User: The target is a bacterial DUF4387 domain-containing protein: MRTVPLTELAAVIRSKNAGPYELTLDIIFKREADYLFLKEAGFFTRELFARLYGIAPDQVLNVVYFDPAAAVKATLVRPLVSGALGDTDIYGAQQHAPLLALQVPSPGSGS
The starting binder is an antibody Fv: VH: QVQLVQSGAEVKKPGASVKVSCKASGYDFAYEAIHWVRQAPGQGLEWMGYIFPLLGFTKYNEKFKGKATMTSDTSASTAYMELSSLRSDDTAVYYCARQRPFEGAFDYWGQGTTVTVSS VL: DIVMTQSPSTLSASVGDRVTITCKASQSVYKKFAWYQQKPGKAPKLLISDATTLQSGVPSRFSGSGSGTEFTLTISSLQPDDFATYFCQQNLNGRSTFGQGTKLEIK

Structure prediction before any mutation:
Amino acid sequence: MRTVPLTELAAVIRSKNAGPYELTLDIIFKREADYLFLKEAGFFTRELFARLYGIAPDQVLNVVYFDPAAAVKATLVRPLVSGALGDTDIYGAQQHAPLLALQVPSPGSGS
Amino acid sequence: QVQLVQSGAEVKKPGASVKVSCKASGYDFAYEAIHWVRQAPGQGLEWMGYIFPLLGFTKYNEKFKGKATMTSDTSASTAYMELSSLRSDDTAVYYCARQRPFEGAFDYWGQGTTVTVSS
Amino acid sequence: DIVMTQSPSTLSASVGDRVTITCKASQSVYKKFAWYQQKPGKAPKLLISDATTLQSGVPSRFSGSGSGTEFTLTISSLQPDDFATYFCQQNLNGRSTFGQGTKLEIK
């Protein structure tokens, strides 16, 4: 099973603040087939997001697969922010960065 | 204010086609699935399918494959549903409805478009 | 696929009554379930999402309960504005289905 960067398969990788204590991460796939393959494999789990973000699995509040958009959403306990006020606004928009390096399984060529 | 405004009523002869529009406002059209729901006179609600405008993904109820075609124009924030080879039993009210990503329910509905197929 | 069965098909009641409408799914839909109200000549209106979550602007006399395969819509004290047809819906996996509807008539 080869792996590819998530960025190769995803049309959208983004983060949003969900109130003062929650961060949501959205991954929308370019192709339904890639989404369904990863969904059937159970690739996106609470444990995966916990490892990527350096938090406990119970701090990943849910992971939801949404078939109509070929999308996965994870909701995490929001990390405490340090730094200047202007920097926190910028970091809010970039909190999906750990996902940009993620490798995901792909069935490879021919199928 | 989220709104879905559908095109006006249509009267068609058997064998013709009709294209119903659903213009959205008040939200980011590309990121929300638009579902189409049929209601024949005196009948319940019947799910026809959806389109996800960002990437053009569609899914159809098998009953409507080959009958209905769902498209969208993101620059116009408008979804379309075309019915081909119309028959008298295609007479119904057709609704569009919004489903947000990760939301299960349809929170906003168009006013409905009556399509009447008669000789 | 997933069949949604509502009961009763028609319900007659008086203003002030407590009414209950049930909906059964042919397989578990977990909490991916909604209730809609439809008045003659109007589009359906979302009342309850995720089986129990009351939508903004919907009166608190409406409530939903259940999970899995059995769901209930309750109106605690019926008002004249509540006579309508009610539909349940499952939305588990992008392929939605609706119940056949329950027509609530005022005696």
Where do they meet?

Model: The site spans target strands bearing Ile28, Phe66 and Ala70 to Lys73, with Pro68 and Ala69 in a helix. The heavy chain, rather than the light, supplies the contacts. Numbering sequentially along each chain, heavy Gln99, Pro101 and Phe102 in CDR-H3 gather around target Phe66. CDR-H2 covers target Ile28, Pro68 and Ala69, while heavy Lys59 forms a salt bridge with target Glu32. All structures and effects here come from computation, not experiment.

User: If we make heavy Y31D/F52L/F57K, do we lose predicted affinity?

Model: Yes, predicted affinity falls sharply. In the parent sequence, meaning the best so far, heavy Tyr31 lies against target Arg14 and Ile28, heavy Phe52 against target Ile28 and Ala69, and heavy Phe57 against target Arg31, Ala69 and Ala70. The new design cannot be placed reliably. Trading these rings for charges and a smaller leucine probably removes too much nonpolar surface.

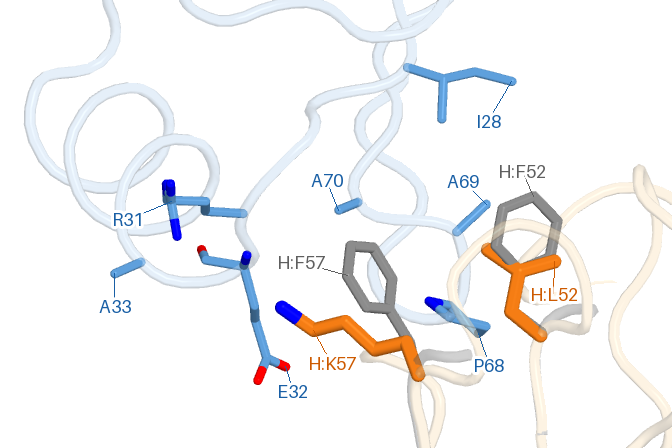
Heavy F57K/F52L laid onto the parent's pose near target Ile28, Arg31 and Ala69, with old side chains gray, new ones orange and target residues blue. In every panel, a dashed line is a polar contact in that particular model; the text follows the consensus of the predictions, so the two can differ.

User: Up, down, or flat: predicted binding after heavy A30K/F57R/P101M?

Model: Up, by a lot, and this becomes the parent sequence. Heavy Pro101 meets only target Phe66, whereas the longer, flexible methionine also reaches Ile28 and Ala69, plausibly filling a hydrophobic patch. Heavy Arg57 replaces ring packing with hydrogen bonds to the backbone of target Phe29, Lys30 and Ala69. Heavy position 30 has no lasting contact either way. The substitutions arrive together, so none can take sole credit.

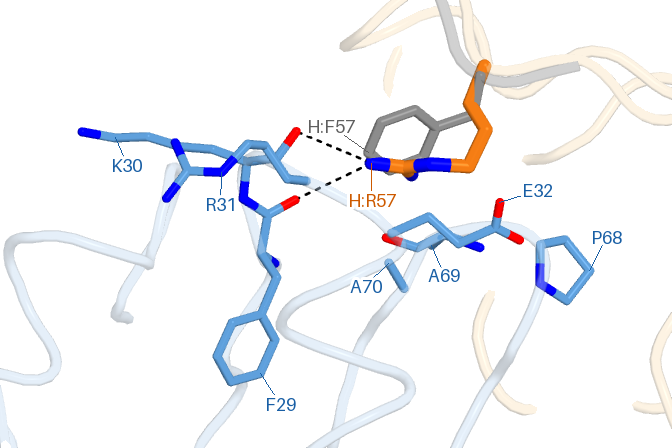
Heavy F57R beside target Phe29, Lys30 and Ala69.

User: If heavy Y50V/M101R/F102N goes in, is the modelled complex more or less stable?

Model: Much less stable in the model. Heavy Tyr50 rests on target Pro68, and heavy Phe102 lies across the target strands at Asp26, Val64, Phe66 and Ala71 to Lys73. No dependable arrangement emerges for the variant, but polar side chains at heavy 101 and 102 seem poorly suited to this largely hydrophobic surface.

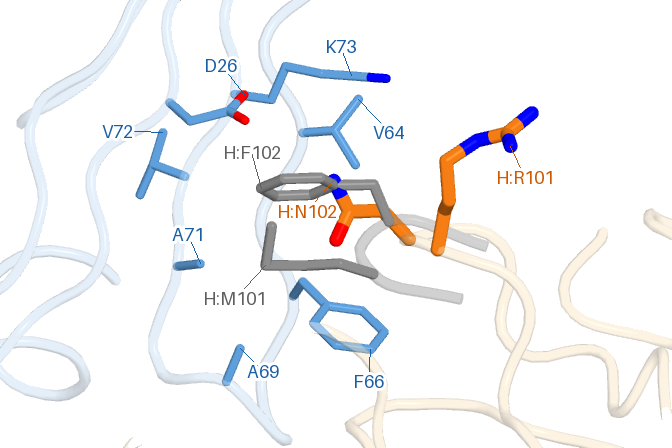
Heavy F102N/M101R laid onto the parent's pose near target Val64, Phe66 and Ala71.

User: How would you characterise the predicted impact of heavy Y31R/R100N/F102S on the bound state?

Model: It is predicted to be strongly destabilised. In the parent, heavy Tyr31 contacts target Ile28, and heavy Arg100 only grazes target Phe66. The new contacts are uncertain. Serine is too small to cover what heavy Phe102 covers, which is a likely cost, though the other substitutions may contribute.

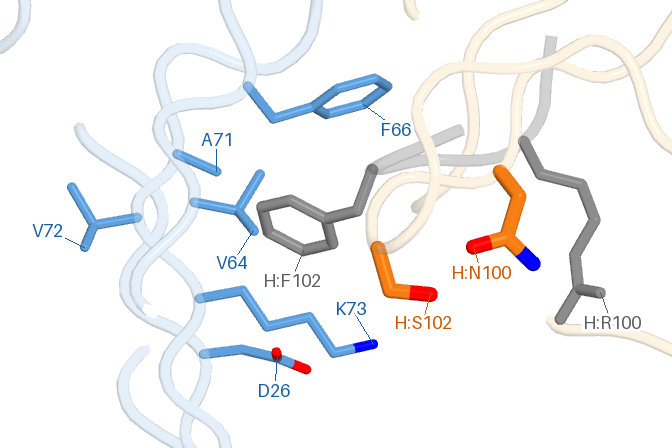
Heavy F102S/R100N with target Val64, Phe66 and Lys73.

User: Does heavy Y50L/F52S/K59N leave predicted binding intact?

Model: No, it severely impairs predicted binding. Heavy Leu50 keeps the tyrosine's contact with target Pro68, but heavy Ser52 only brushes target Pro68 and Ala69, where phenylalanine sits closely. Heavy Asn59 gives up the salt bridge to target Glu32. CDR-H2 thus loses packing and charge pairing at once.

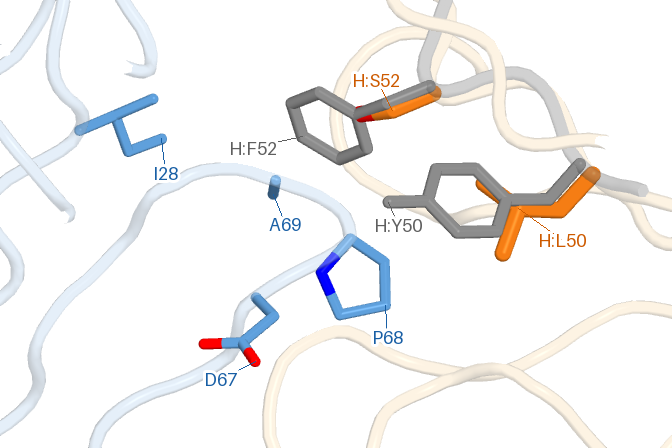
Heavy F52S/Y50L near target Pro68 and Ala69.

User: Determine whether heavy Y31E/R57M/Q99V retains, exceeds, or falls short of the parent's predicted binding.

Model: It is predicted to fall far short. Methionine cannot donate the side-chain hydrogen bonds that heavy Arg57 offers the target backbone. Heavy Glu31 puts a charge where tyrosine meets target Ile28, and heavy Val99 is shorter than the glutamine that reaches target Phe66. These are only possible reasons, since the design has no trustworthy placement.

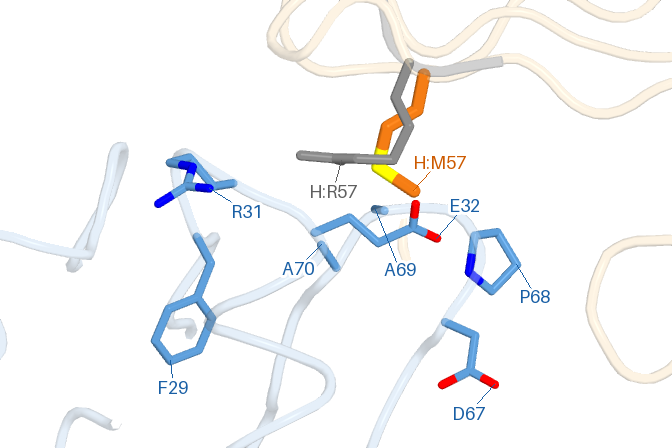
Heavy R57M near target Phe29, Arg31 and Ala69.

User: If we make heavy F52P/R57S, do we expect to lose affinity?

Model: Yes, expected affinity drops steeply. Proline removes the ring lying on target Pro68 and Ala69 and may distort the CDR-H2 backbone. Serine is probably too short to reproduce the hydrogen bonds of heavy Arg57. The variant's geometry is too uncertain to confirm either idea.

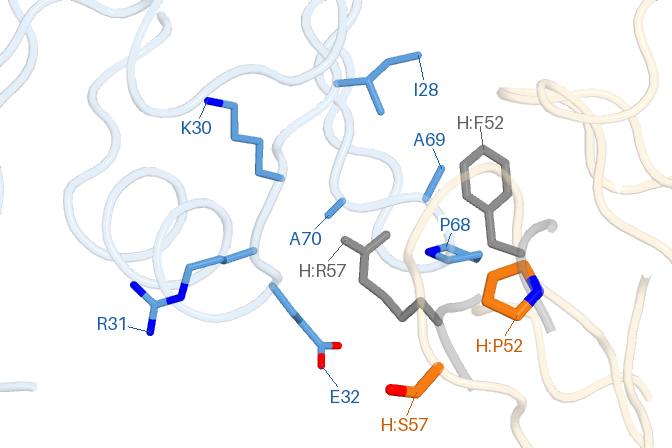
Heavy R57S/F52P with target Lys30, Pro68 and Ala69.

User: Up, down, or flat: computed binding after heavy Y50D?

Model: Far down, as computed, and here a single substitution is responsible. The tyrosine ring offers a broad face to target Pro68, while aspartate hardly reaches it. The salt bridge from heavy Lys59 to target Glu32 also disappears. A short acidic side chain likely suits neither the proline's nonpolar ring nor the neighbouring target Asp67.

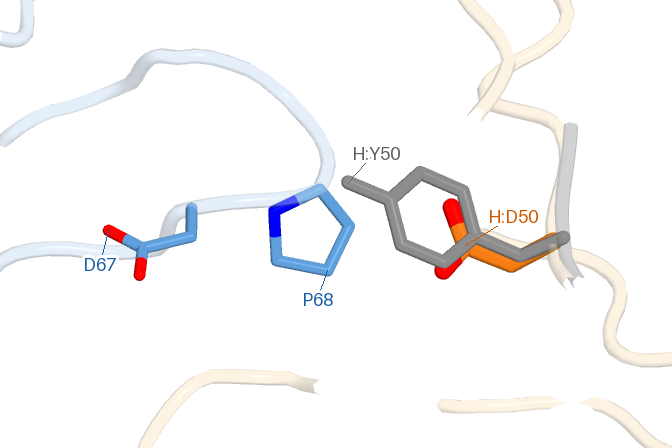
Heavy Y50D beside target Asp67 and Pro68.

User: With heavy I34M/R57F, is the predicted complex more or less stable?

Model: More stable by prediction, so both substitutions join the parent sequence. Heavy Phe57 exchanges arginine's backbone hydrogen bonds for packing along target Lys30, Arg31, Glu32, Ala69 and Ala70. A ring can lie against the carbon stems of charged residues, which may explain the fit. The gain comes despite losing the heavy Lys59 salt bridge. Heavy position 34 makes no persistent target contact before or after, but an indirect effect is possible.

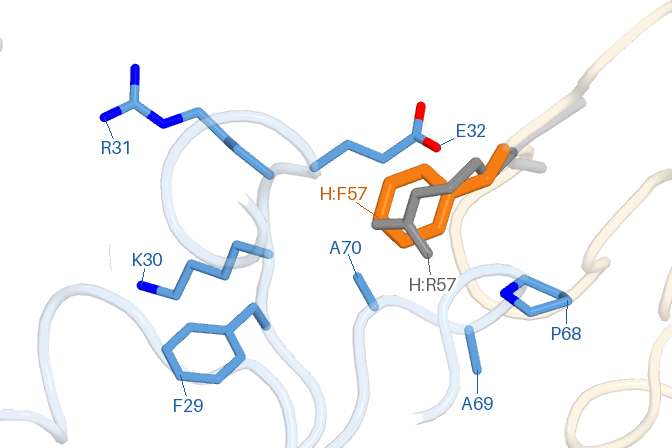
Heavy R57F with target Lys30, Arg31, Glu32, Ala69 and Ala70.

User: How would you characterise the impact of heavy F52I on the modelled bound state?

Model: The modelled state is greatly destabilised. Isoleucine still meets target Pro68 and Ala69, as phenylalanine does. Nearby, heavy Leu55 gains contact with target Lys30 and heavy Phe57 loses target Glu32. These changes do not explain so large a drop, though a flat ring may fit better than a branched chain.

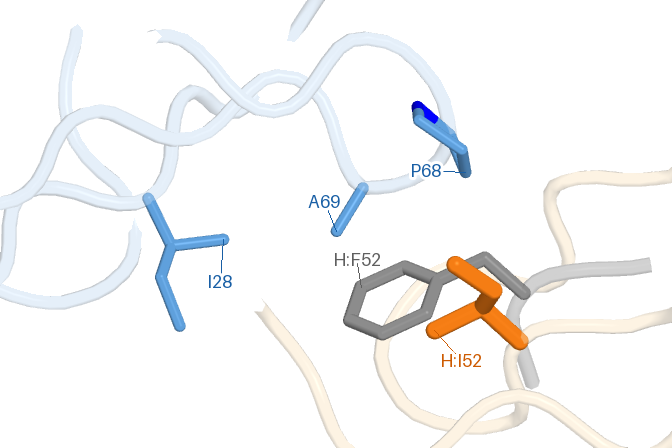
Heavy F52I near target Ile28, Pro68 and Ala69.

User: Does heavy A33V leave computed binding intact?

Model: Yes, and it improves computed binding, so valine is carried forward. Alanine at this CDR-H1 position only skims target Pro68, whereas valine settles against both Phe66 and Pro68. Heavy Phe52 gives up its own contact with that proline. The added methyl groups probably fill a small hydrophobic gap.

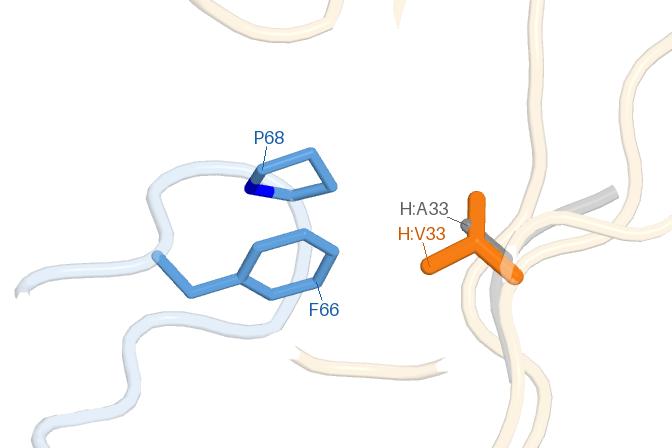
Heavy A33V beside target Phe66 and Pro68.

User: Does heavy Y31F/Y50V/F102T retain, exceed, or fall short of this parent's predicted binding?

Model: It falls far short in the prediction. Heavy Phe102 spans target Phe66 and Ala71 to Lys73, but threonine keeps only Lys73. Heavy Val50 still meets target Pro68, and heavy Phe31 adds target Val12 and Arg14 to Ile28. Heavy Lys59 regains its salt bridge, while heavy Met101 loses target Ile28 and heavy Phe57 loses target Lys30. Gains at the edge apparently cannot repay lost central packing.

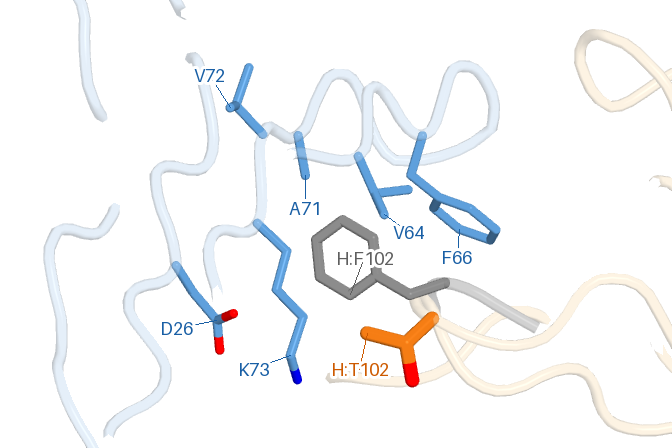
Heavy F102T with target Phe66, Ala71, Val72 and Lys73.

User: If we make heavy L54R/M101P, do we lose modelled affinity?

Model: Yes, modelled affinity falls a long way. Heavy Leu54 rests against target Ile28, but arginine makes only glancing contact with target Ala11 and Val12. Heavy Pro101 keeps target Phe66 without methionine's reach to Ile28 and Ala69, and the binder shifts. Both substitutions withdraw cover from target Ile28, a plausible shared cost.

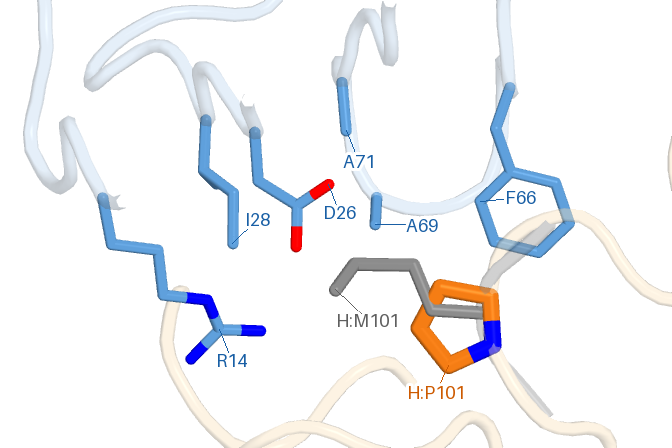
Heavy M101P near target Ile28, Phe66 and Ala69.

User: Up, down, or flat: expected binding after heavy L55I/K59E/Q99W?

Model: Expected binding is sharply down. In the parent, heavy Leu55 meets target Ala11, heavy Lys59 just reaches target Glu32, and heavy Gln99 lies against target Phe66. Glutamate might repel target Glu32 and tryptophan might crowd the interface, but without a reliable model of the variant, both remain inferences.

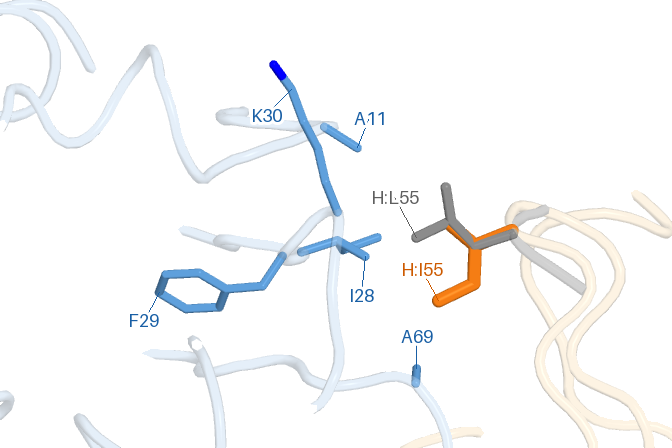
Heavy L55I laid onto the parent's pose near target Ala11 and Ile28.

User: With heavy V33A/L54F/F102L, is the computed complex more or less stable?

Model: Far less stable, as computed. Heavy Ala33 loses valine's hold on target Phe66 and Pro68, heavy Leu102 retains only target Phe66, and heavy position 54 moves from target Ile28 to Ala69 and Ala70. The binder repositions, separating heavy Tyr50 from target Pro68. A new salt bridge between heavy Glu32 and target Arg14 appears insufficient to compensate.

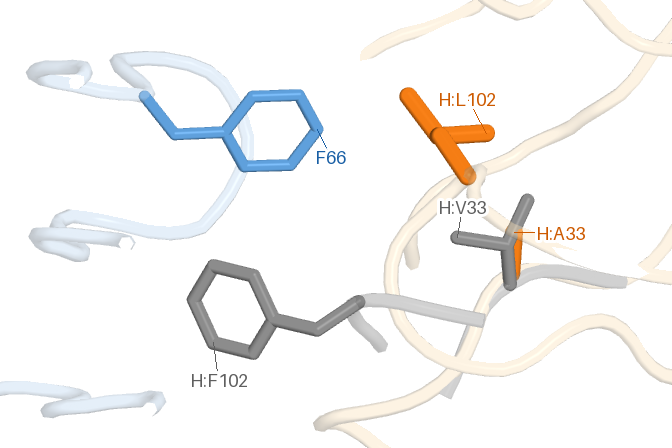
Heavy F102L/V33A beside target Phe66, with the parent laid onto the new pose.

User: How would you characterise the predicted impact of heavy D28T/F57T/M101P?

Model: The bound state is predicted to be heavily destabilised. Heavy Thr57 loses the ring's broad contact and merely brushes target Pro68, while heavy Pro101 again meets only target Phe66. Heavy Tyr31 leaves target Ile28, and heavy Leu55 moves from target Ala11 to Lys30. Heavy position 28 has no stable contact either way, so the other substitutions are likelier causes.

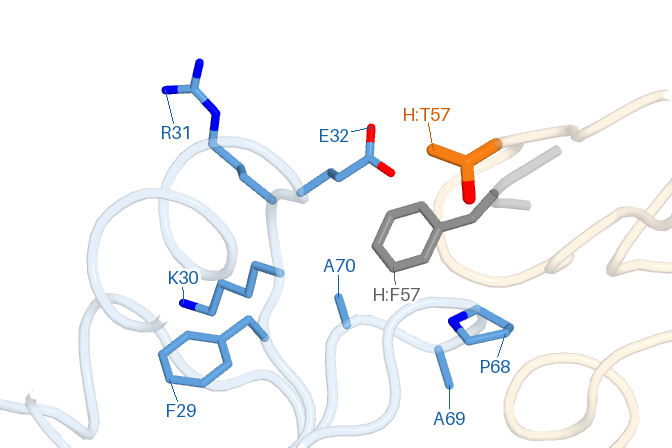
Heavy F57T near target Arg31, Pro68 and Ala69.

User: Which design is best overall, and what does this target want?

Model: The best carries heavy A30K/A33V/I34M/P101M, with heavy Phe57 restored and the light chain unchanged. Its interface is confidently modelled, and it is predicted to bind far better than the start.
Its sequence is: VH: QVQLVQSGAEVKKPGASVKVSCKASGYDFKYEVMHWVRQAPGQGLEWMGYIFPLLGFTKYNEKFKGKATMTSDTSASTAYMELSSLRSDDTAVYYCARQRMFEGAFDYWGQGTTVTVSS VL: DIVMTQSPSTLSASVGDRVTITCKASQSVYKKFAWYQQKPGKAPKLLISDATTLQSGVPSRFSGSGSGTEFTLTISSLQPDDFATYFCQQNLNGRSTFGQGTKLEIK

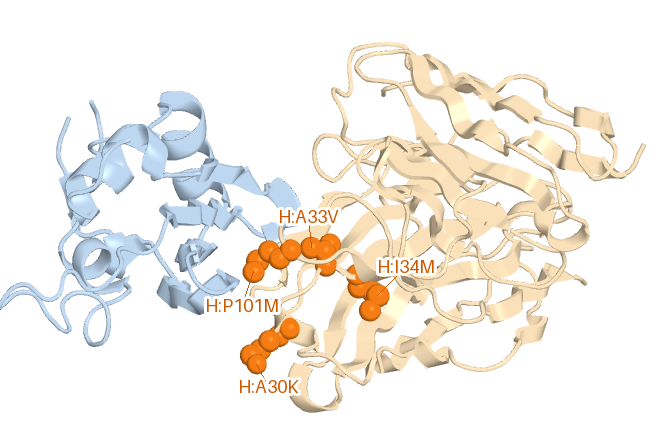
The whole final complex, with the target pale blue, the binder pale orange and side chains that differ from the start as orange spheres.

The predictions favor close hydrophobic coverage of target Ile28, Phe66, Pro68 and Ala69. Single substitutions give the firmest evidence: valine over alanine at heavy 33, tyrosine over aspartate at heavy 50, and phenylalanine over isoleucine at heavy 52.

Combined substitutions suggest a large ring at heavy 102 to span the target strands, a long nonpolar chain such as methionine at heavy 101, and leucine at heavy 54. Heavy 57 seems to need reach, with both arginine and phenylalanine appearing in improved designs. Heavy Tyr31, Leu55 and Gln99 complete the interface, though their individual value is unresolved.

The predictions disfavor shrinking the aromatic residues or putting charges against the hydrophobic centre, and salt bridges at the rim do not appear to make up for lost packing.